A binder for this site on FliW, a flagellar assembly protein from Bacillaceae, faces two kinds of chemistry at once. Exposed hydrophobic side chains, mostly on loops and helices, lie beside an acidic loop, and one small protein must cover the former without burying charges unpaired.

Target sequence: MLIQTSMFGEMTIEENDIILFPEGIPGFLEEKQFVIIPISEESPFLVLQSITSKEVTFVMINPFLFYPNYDITLPESAVSLLRLKKPEEALVYSIVVVKQPLNQSTVNLQAPIIIHPSEKLGKQVVLNDPRYQVKTPLILPQRKVSNG

Starting binder, 93 residues: MEKFSDVLFAFALLGGPKELSGKNKKLYKKLKKLTRKIIKEMKKRGFSKEEIEKFKVNLLYFLIENEDEITFEEFLKSEKLKEFVEKALKEKQ

Predicted structure:
């Protein structure tokens, strides 16, 4: 099927690529159908793109590759909604607030995107863990944030 | 005048090389081509999908750490880049 995207223009996707977000995403409750698009073969960034609204798009990363100690426990409501039987079934992504220069970008570790890849279900889950913040630096501590 | 940070932004996020011109567009293309060759070689050597994704993250960190220290032309010829690539291809077989 043919969709419009913000970053890649017009794209063809397969119906089994569609991920349903039954509750939408906070701030975008009407947007329920998304596709995940790797930005390129060379980039660690991905895009979560609404299939119905070109302008609704989110840049994401795999947080476990950027933050090796990242460790989350999903609330039972998310487990149930996503039809997860085991924690290892879940894919986890974190939304990036992209800045230019890129080293000023931040990652939302408090509210990851959780995907059941086989059931094609997704949810943005707000964690109740004080270790994780909405604005975590993309680049870790040996580089200071721009005001440090 | 375009900055190295603009090339890095285009490389990582591929919003397109919007407004890249001249040497910066060439640098973008060379970096992209080099990275594809490394990934292809990693696949041939039996690196897992996870190991290749981790390489992309490590490459991003490397590029960001060095963006303020050298010019684009110096970066392409740098021993730091060569050493980074050699280390990545030797890591874990």

Nothing here is measured in a lab: the structures are predicted, and each effect is judged by a computed score. Every round mutates the working design, initially this minibinder, and is compared with it. Mutated residues belong to the binder, and the residues they touch belong to the target.

Round 1 makes K56M and V57I in helix 3. K56 hydrogen-bonds to the backbone of target E41 and lies along E42, S43 and P44, while V57 touches L65 and F66. Predicted affinity falls sharply, and the pair is dropped. I57 adds P44, but M56 touches only E42. Methionine cannot donate lysine's hydrogen bond, which may be the main cost.

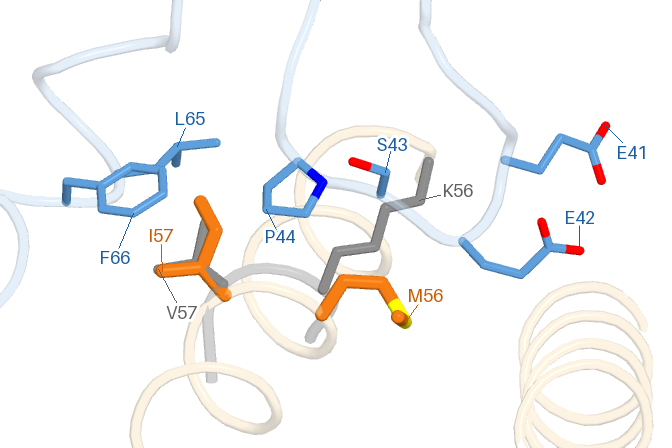
K56M and V57I beside target E41–P44, L65 and F66, with old side chains gray, new ones orange and target residues blue. Here and below, any dashes link polar atoms that lie close in one sampled model; a bond that most other predictions lack is treated as absent in the text.

Round 2 combines F9V, K32H and K56I. F9 rests on target V98 and Q100, K32 forms a salt bridge with E42, and K56 holds the acidic loop. The variant is far inferior by the score and is discarded. V9 loses V98, H32 loses the salt bridge, and I56 loses the hydrogen bond. Two large losses now involve K56, suggesting that it matters, though neither isolates it.

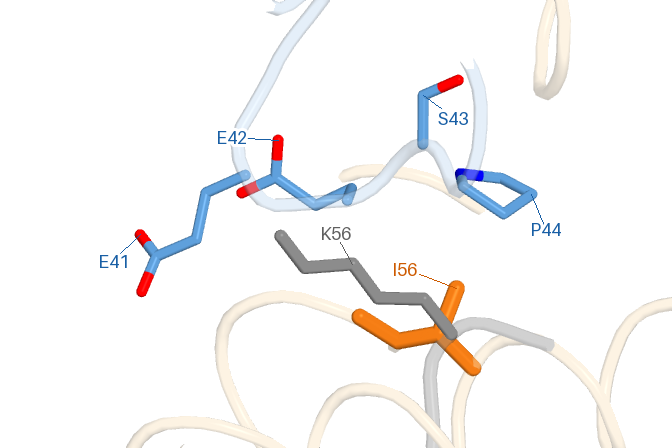
K56I beside target E41, E42, S43 and P44.

Round 3 tries F9E, G22P and I64F. F9 covers V98 and Q100, G22 has no lasting contact, and I64 touches I139 and makes a backbone hydrogen bond to R143. Predicted affinity is essentially unchanged, so the working design stays. E9 only grazes the target and P22 remains clear of it, while F64 gives up R143 but reaches L102, N103 and I139. Binder E67 also bonds to N103, so gains may offset losses.

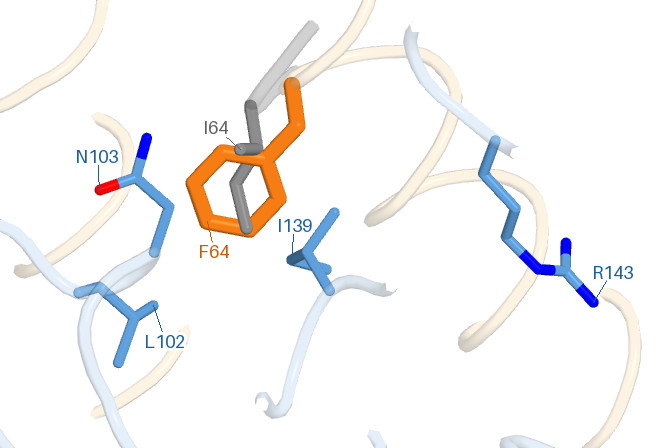
I64F with target L102, N103, I139 and R143.

Round 4 introduces L13K and R36F. L13, in helix 1, nestles against target F45, V98 and L102, and R36, in helix 2, pairs with E42. Predicted affinity falls, and neither is kept. K13 leaves its hydrophobic partners for target I39, and F36 touches E42 without a salt bridge. Placing a charge in a nonpolar patch is a plausible cause.

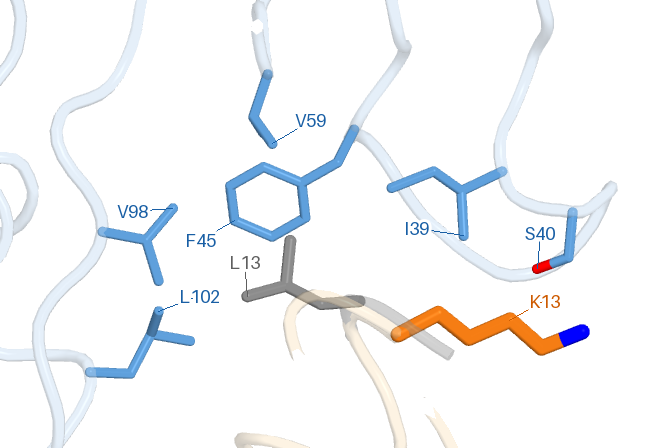
L13K among target I39, S40, F45, V59, V98 and L102.

Round 5 makes L8I and I39M at the margins: L8 has no steady partner, and binder I39 just brushes E41 and E42. The variant is superior by the score and becomes the working design. M39 leans on E41 and I8 skims L102. Elsewhere, binder L60 reaches L102 and E67 hydrogen-bonds to N103, so the benefit may come from a slightly different seating.

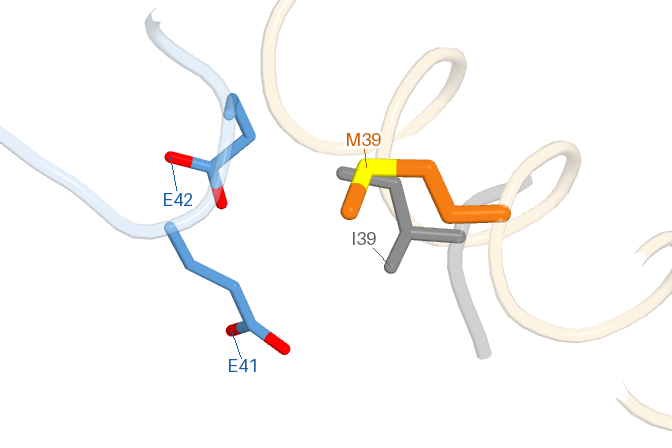
I39M next to target E41 and E42.

Round 6 brings A12I, K54R and I64Q. A12 touches target F45 and bonds through its backbone to S43, K54 lies on L65 and bonds to its backbone, and I64 now covers L102 and I139. Predicted affinity declines, and the set is dropped. I12 gains no partners, R54 loses the hydrogen bond, and Q64 loses L102, as does binder L60. Thinner hydrophobic cover may contribute.

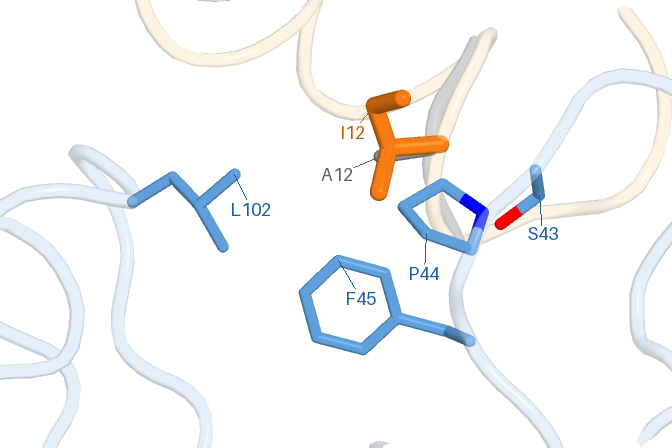
A12I with target S43, P44, F45 and L102.

Round 7 tests K54Q and E67Q, replacing the residues that hydrogen-bond to the target's L65 backbone and to N103. Predicted affinity rises, and both join the working design. The glutamines make the same contacts as their predecessors, so contacts do not explain the gain. Perhaps neutral amides are cheaper to strip of water than charged groups.

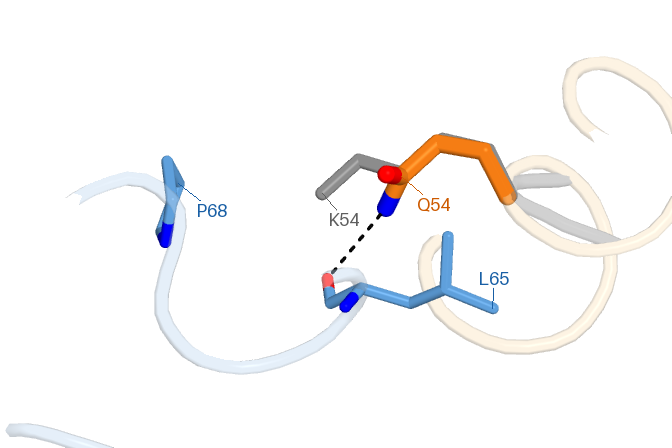
K54Q near target L65 and P68.

Round 8 pairs F9E with Q67D. F9 still sits on V98 and Q100, and Q67 bonds to N103. The result is inferior by the score and is set aside. E9 hydrogen-bonds to Q100 and the L102 backbone but abandons V98, and binder D6 loses its own bond to Q100. D67, shorter than glutamine, makes no steady contact. The new bonds apparently do not repay these losses.

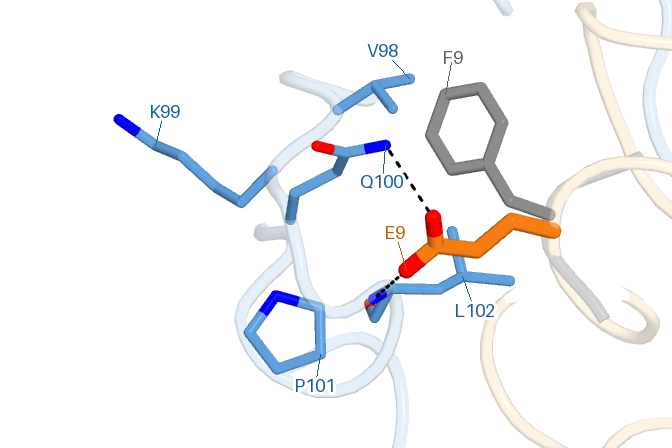
F9E beside target V98, K99, Q100, P101 and L102.

Round 9 combines F9E with E53I and I64S. F9 has the same partners, E53 grazes L65, and I64 now lies against N103 and I139. Predicted affinity falls steeply, leaving the working design as it is. I53 settles on L65 and E9 shifts to P101 and L102, but S64 keeps only I139, and the bonds from binder D6 and Q67 disappear. Since F9E was tolerated alongside I64F, losing hydrophobic bulk at both positions may be what hurts.

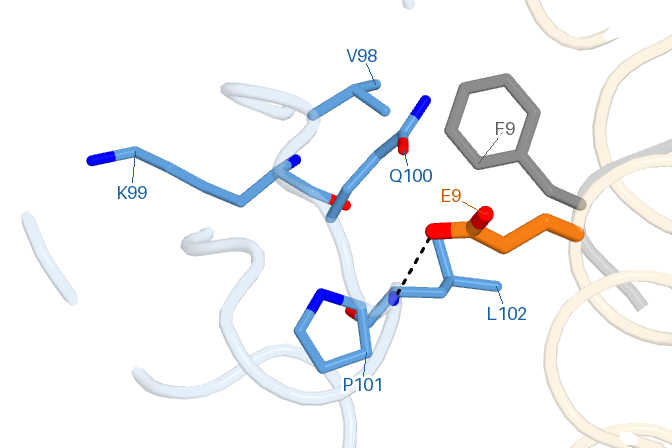
F9E with the target segment from V98 to L102.

Round 10 makes F9M, A12F and I70M. F9 touches V98 and Q100, A12 meets S43 and F45, and I70, in a loop, has no stable contact. Predicted affinity rises, and all three are carried forward. M9 keeps both partners and adds L102, F12 retains its backbone bond while spreading over S43, P44 and F45, and M70 stays off the interface. Binder L13 also reaches V59. Fuller hydrophobic packing by helix 1 is the likely reason, though no single mutation can be credited.

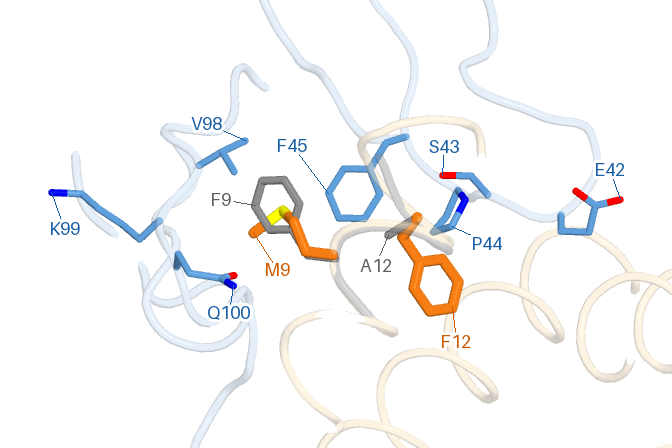
A12F and F9M with target E42–F45 and V98–Q100.

Round 11 tries I8V and L60M. I8 now rests on target L102, and L60 on F45 and F66. The score is about level, so neither is adopted. V8 draws back from L102, while M60 keeps its partners and adds L102 and L138. One may simply compensate for the other.

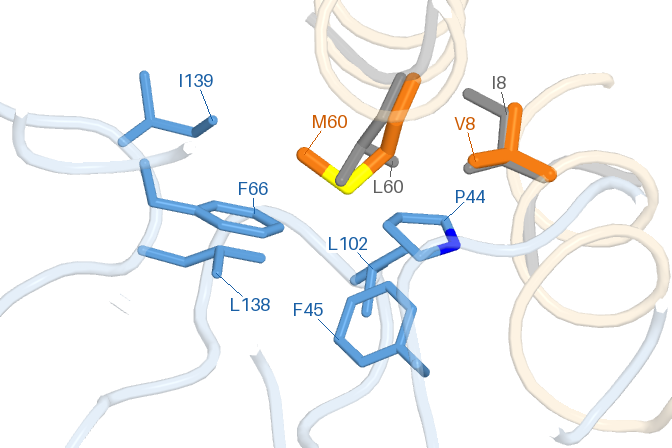
L60M and I8V among target P44, F45, F66, L102, L138 and I139.

Round 12 introduces D6W, F11I and R36M. D6 hydrogen-bonds to Q100, F11 lies against E42, and R36 now bridges to both E41 and E42. This variant is far inferior by the score and is discarded. W6 touches Q100 without bonding, I11 keeps E42 and adds a backbone bond to S40, and M36 merely touches E41. Binder K32 regains its salt bridge, but M9 loses Q100 and Q67 loses N103. Disruption this widespread cannot be pinned on one mutation.

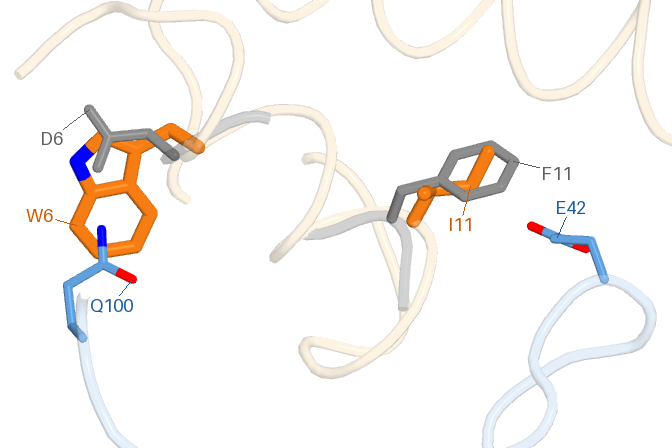
F11I and D6W with target E42 and Q100.

Round 13 makes L13F, R36G and L60F. L13 contacts F45, V59, V98 and L102, R36 pairs with both glutamates, and L60 covers F45 and F66. Predicted affinity holds steady, and the working design stands. F13 loses V59, F60 trades F66 for L138 and I139, and G36 loses steady contact. Binder K32 forms a salt bridge with E42, possibly standing in for the arginine.

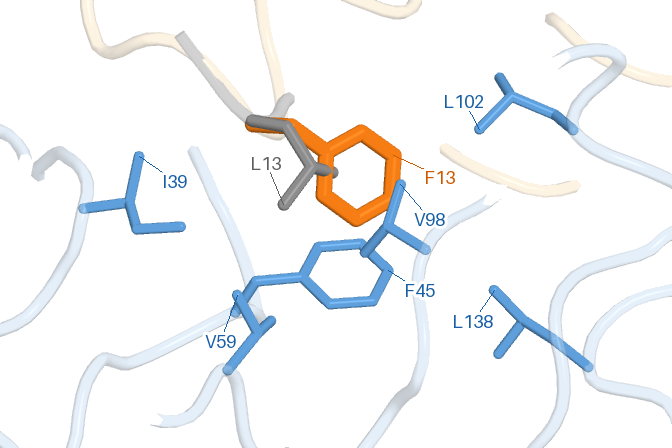
L13F among target I39, F45, V59, V98, L102 and L138.

Round 14 tests F11Y, R36E and E50R. F11 touches E42, R36 bridges to E41 and E42, and E50 barely reaches L65. The score hardly moves, and none is retained. Y11 keeps E42 and R50 lies on L65, while E36 puts a negative charge near both glutamates. Binder K32 again pairs with E42. The salt bridges of R36 thus look dispensable, perhaps because water screens them.

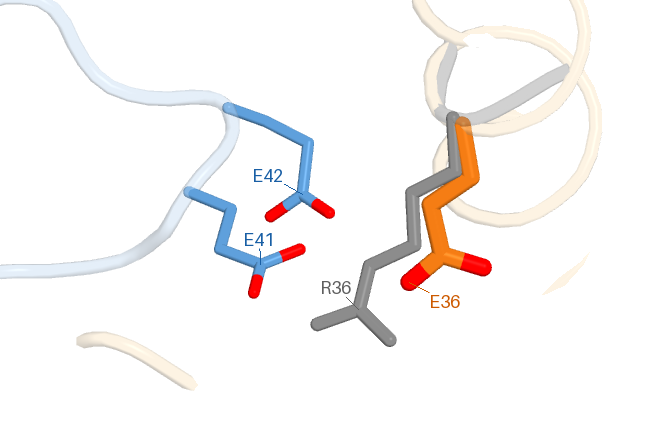
R36E beside target E41 and E42.

Round 15 pairs F11L with L13F, replacing the ring on target E42 and the leucine amid F45, V59, V98 and L102. Predicted affinity falls, so the pair is dropped. L11 keeps E42 and bonds through its backbone to S40, F13 loses V59, and binder D6 loses Q100. Those last two losses were tolerated in round 13, so suspicion rests on removing the ring at position 11, consistent with rounds 12 and 14.

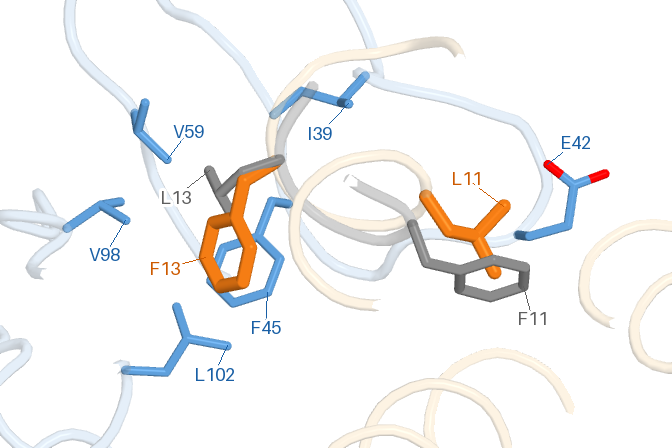
L13F and F11L with target I39, E42, F45, V59, V98 and L102.

The best design overall comes from round 10 and carries L8I, F9M, A12F, I39M, K54Q, E67Q and I70M. It is far superior to the start by the score, and its interface is predicted with confidence.

Final binder: MEKFSDVIMAFFLLGGPKELSGKNKKLYKKLKKLTRKIMKEMKKRGFSKEEIEQFKVNLLYFLIENQDEMTFEEFLKSEKLKEFVEKALKEKQ

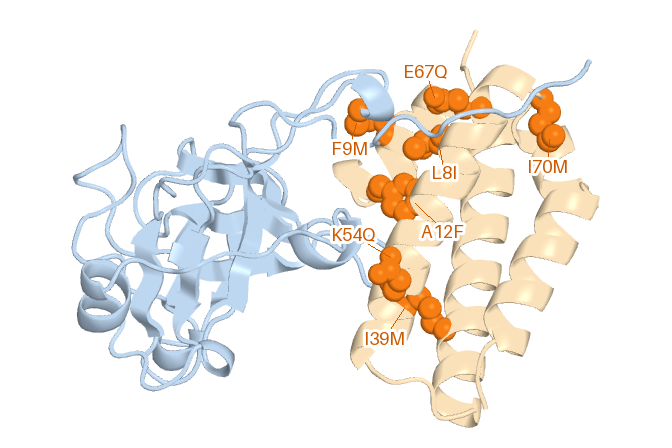
The final complex, with the target pale blue, the binder pale orange and side chains that differ from the start as orange spheres.

The predictions favor a hydrophobic center, with binder M9, F12 and L13 covering target P44, F45, V59, V98 and L102, and V57, L60, Y61 and I64 extending that cover to L65, F66 and I139. Positions 13, 60 and 64 can accept other large nonpolar residues in some combinations. Around this center, they favor lysine at 56 for the E41 backbone, an aromatic ring at 11 against E42, and glutamines at 54 and 67 for the L65 backbone and N103. D6 supplies a bond to Q100, while position 36 need not be positive. Bearing in mind that every mutation was tested in company, the predictions argue against nonpolar replacements for K56, a charge at 9 or 13, aliphatic residues at 11, polar residues at 64, and a short acid at 67.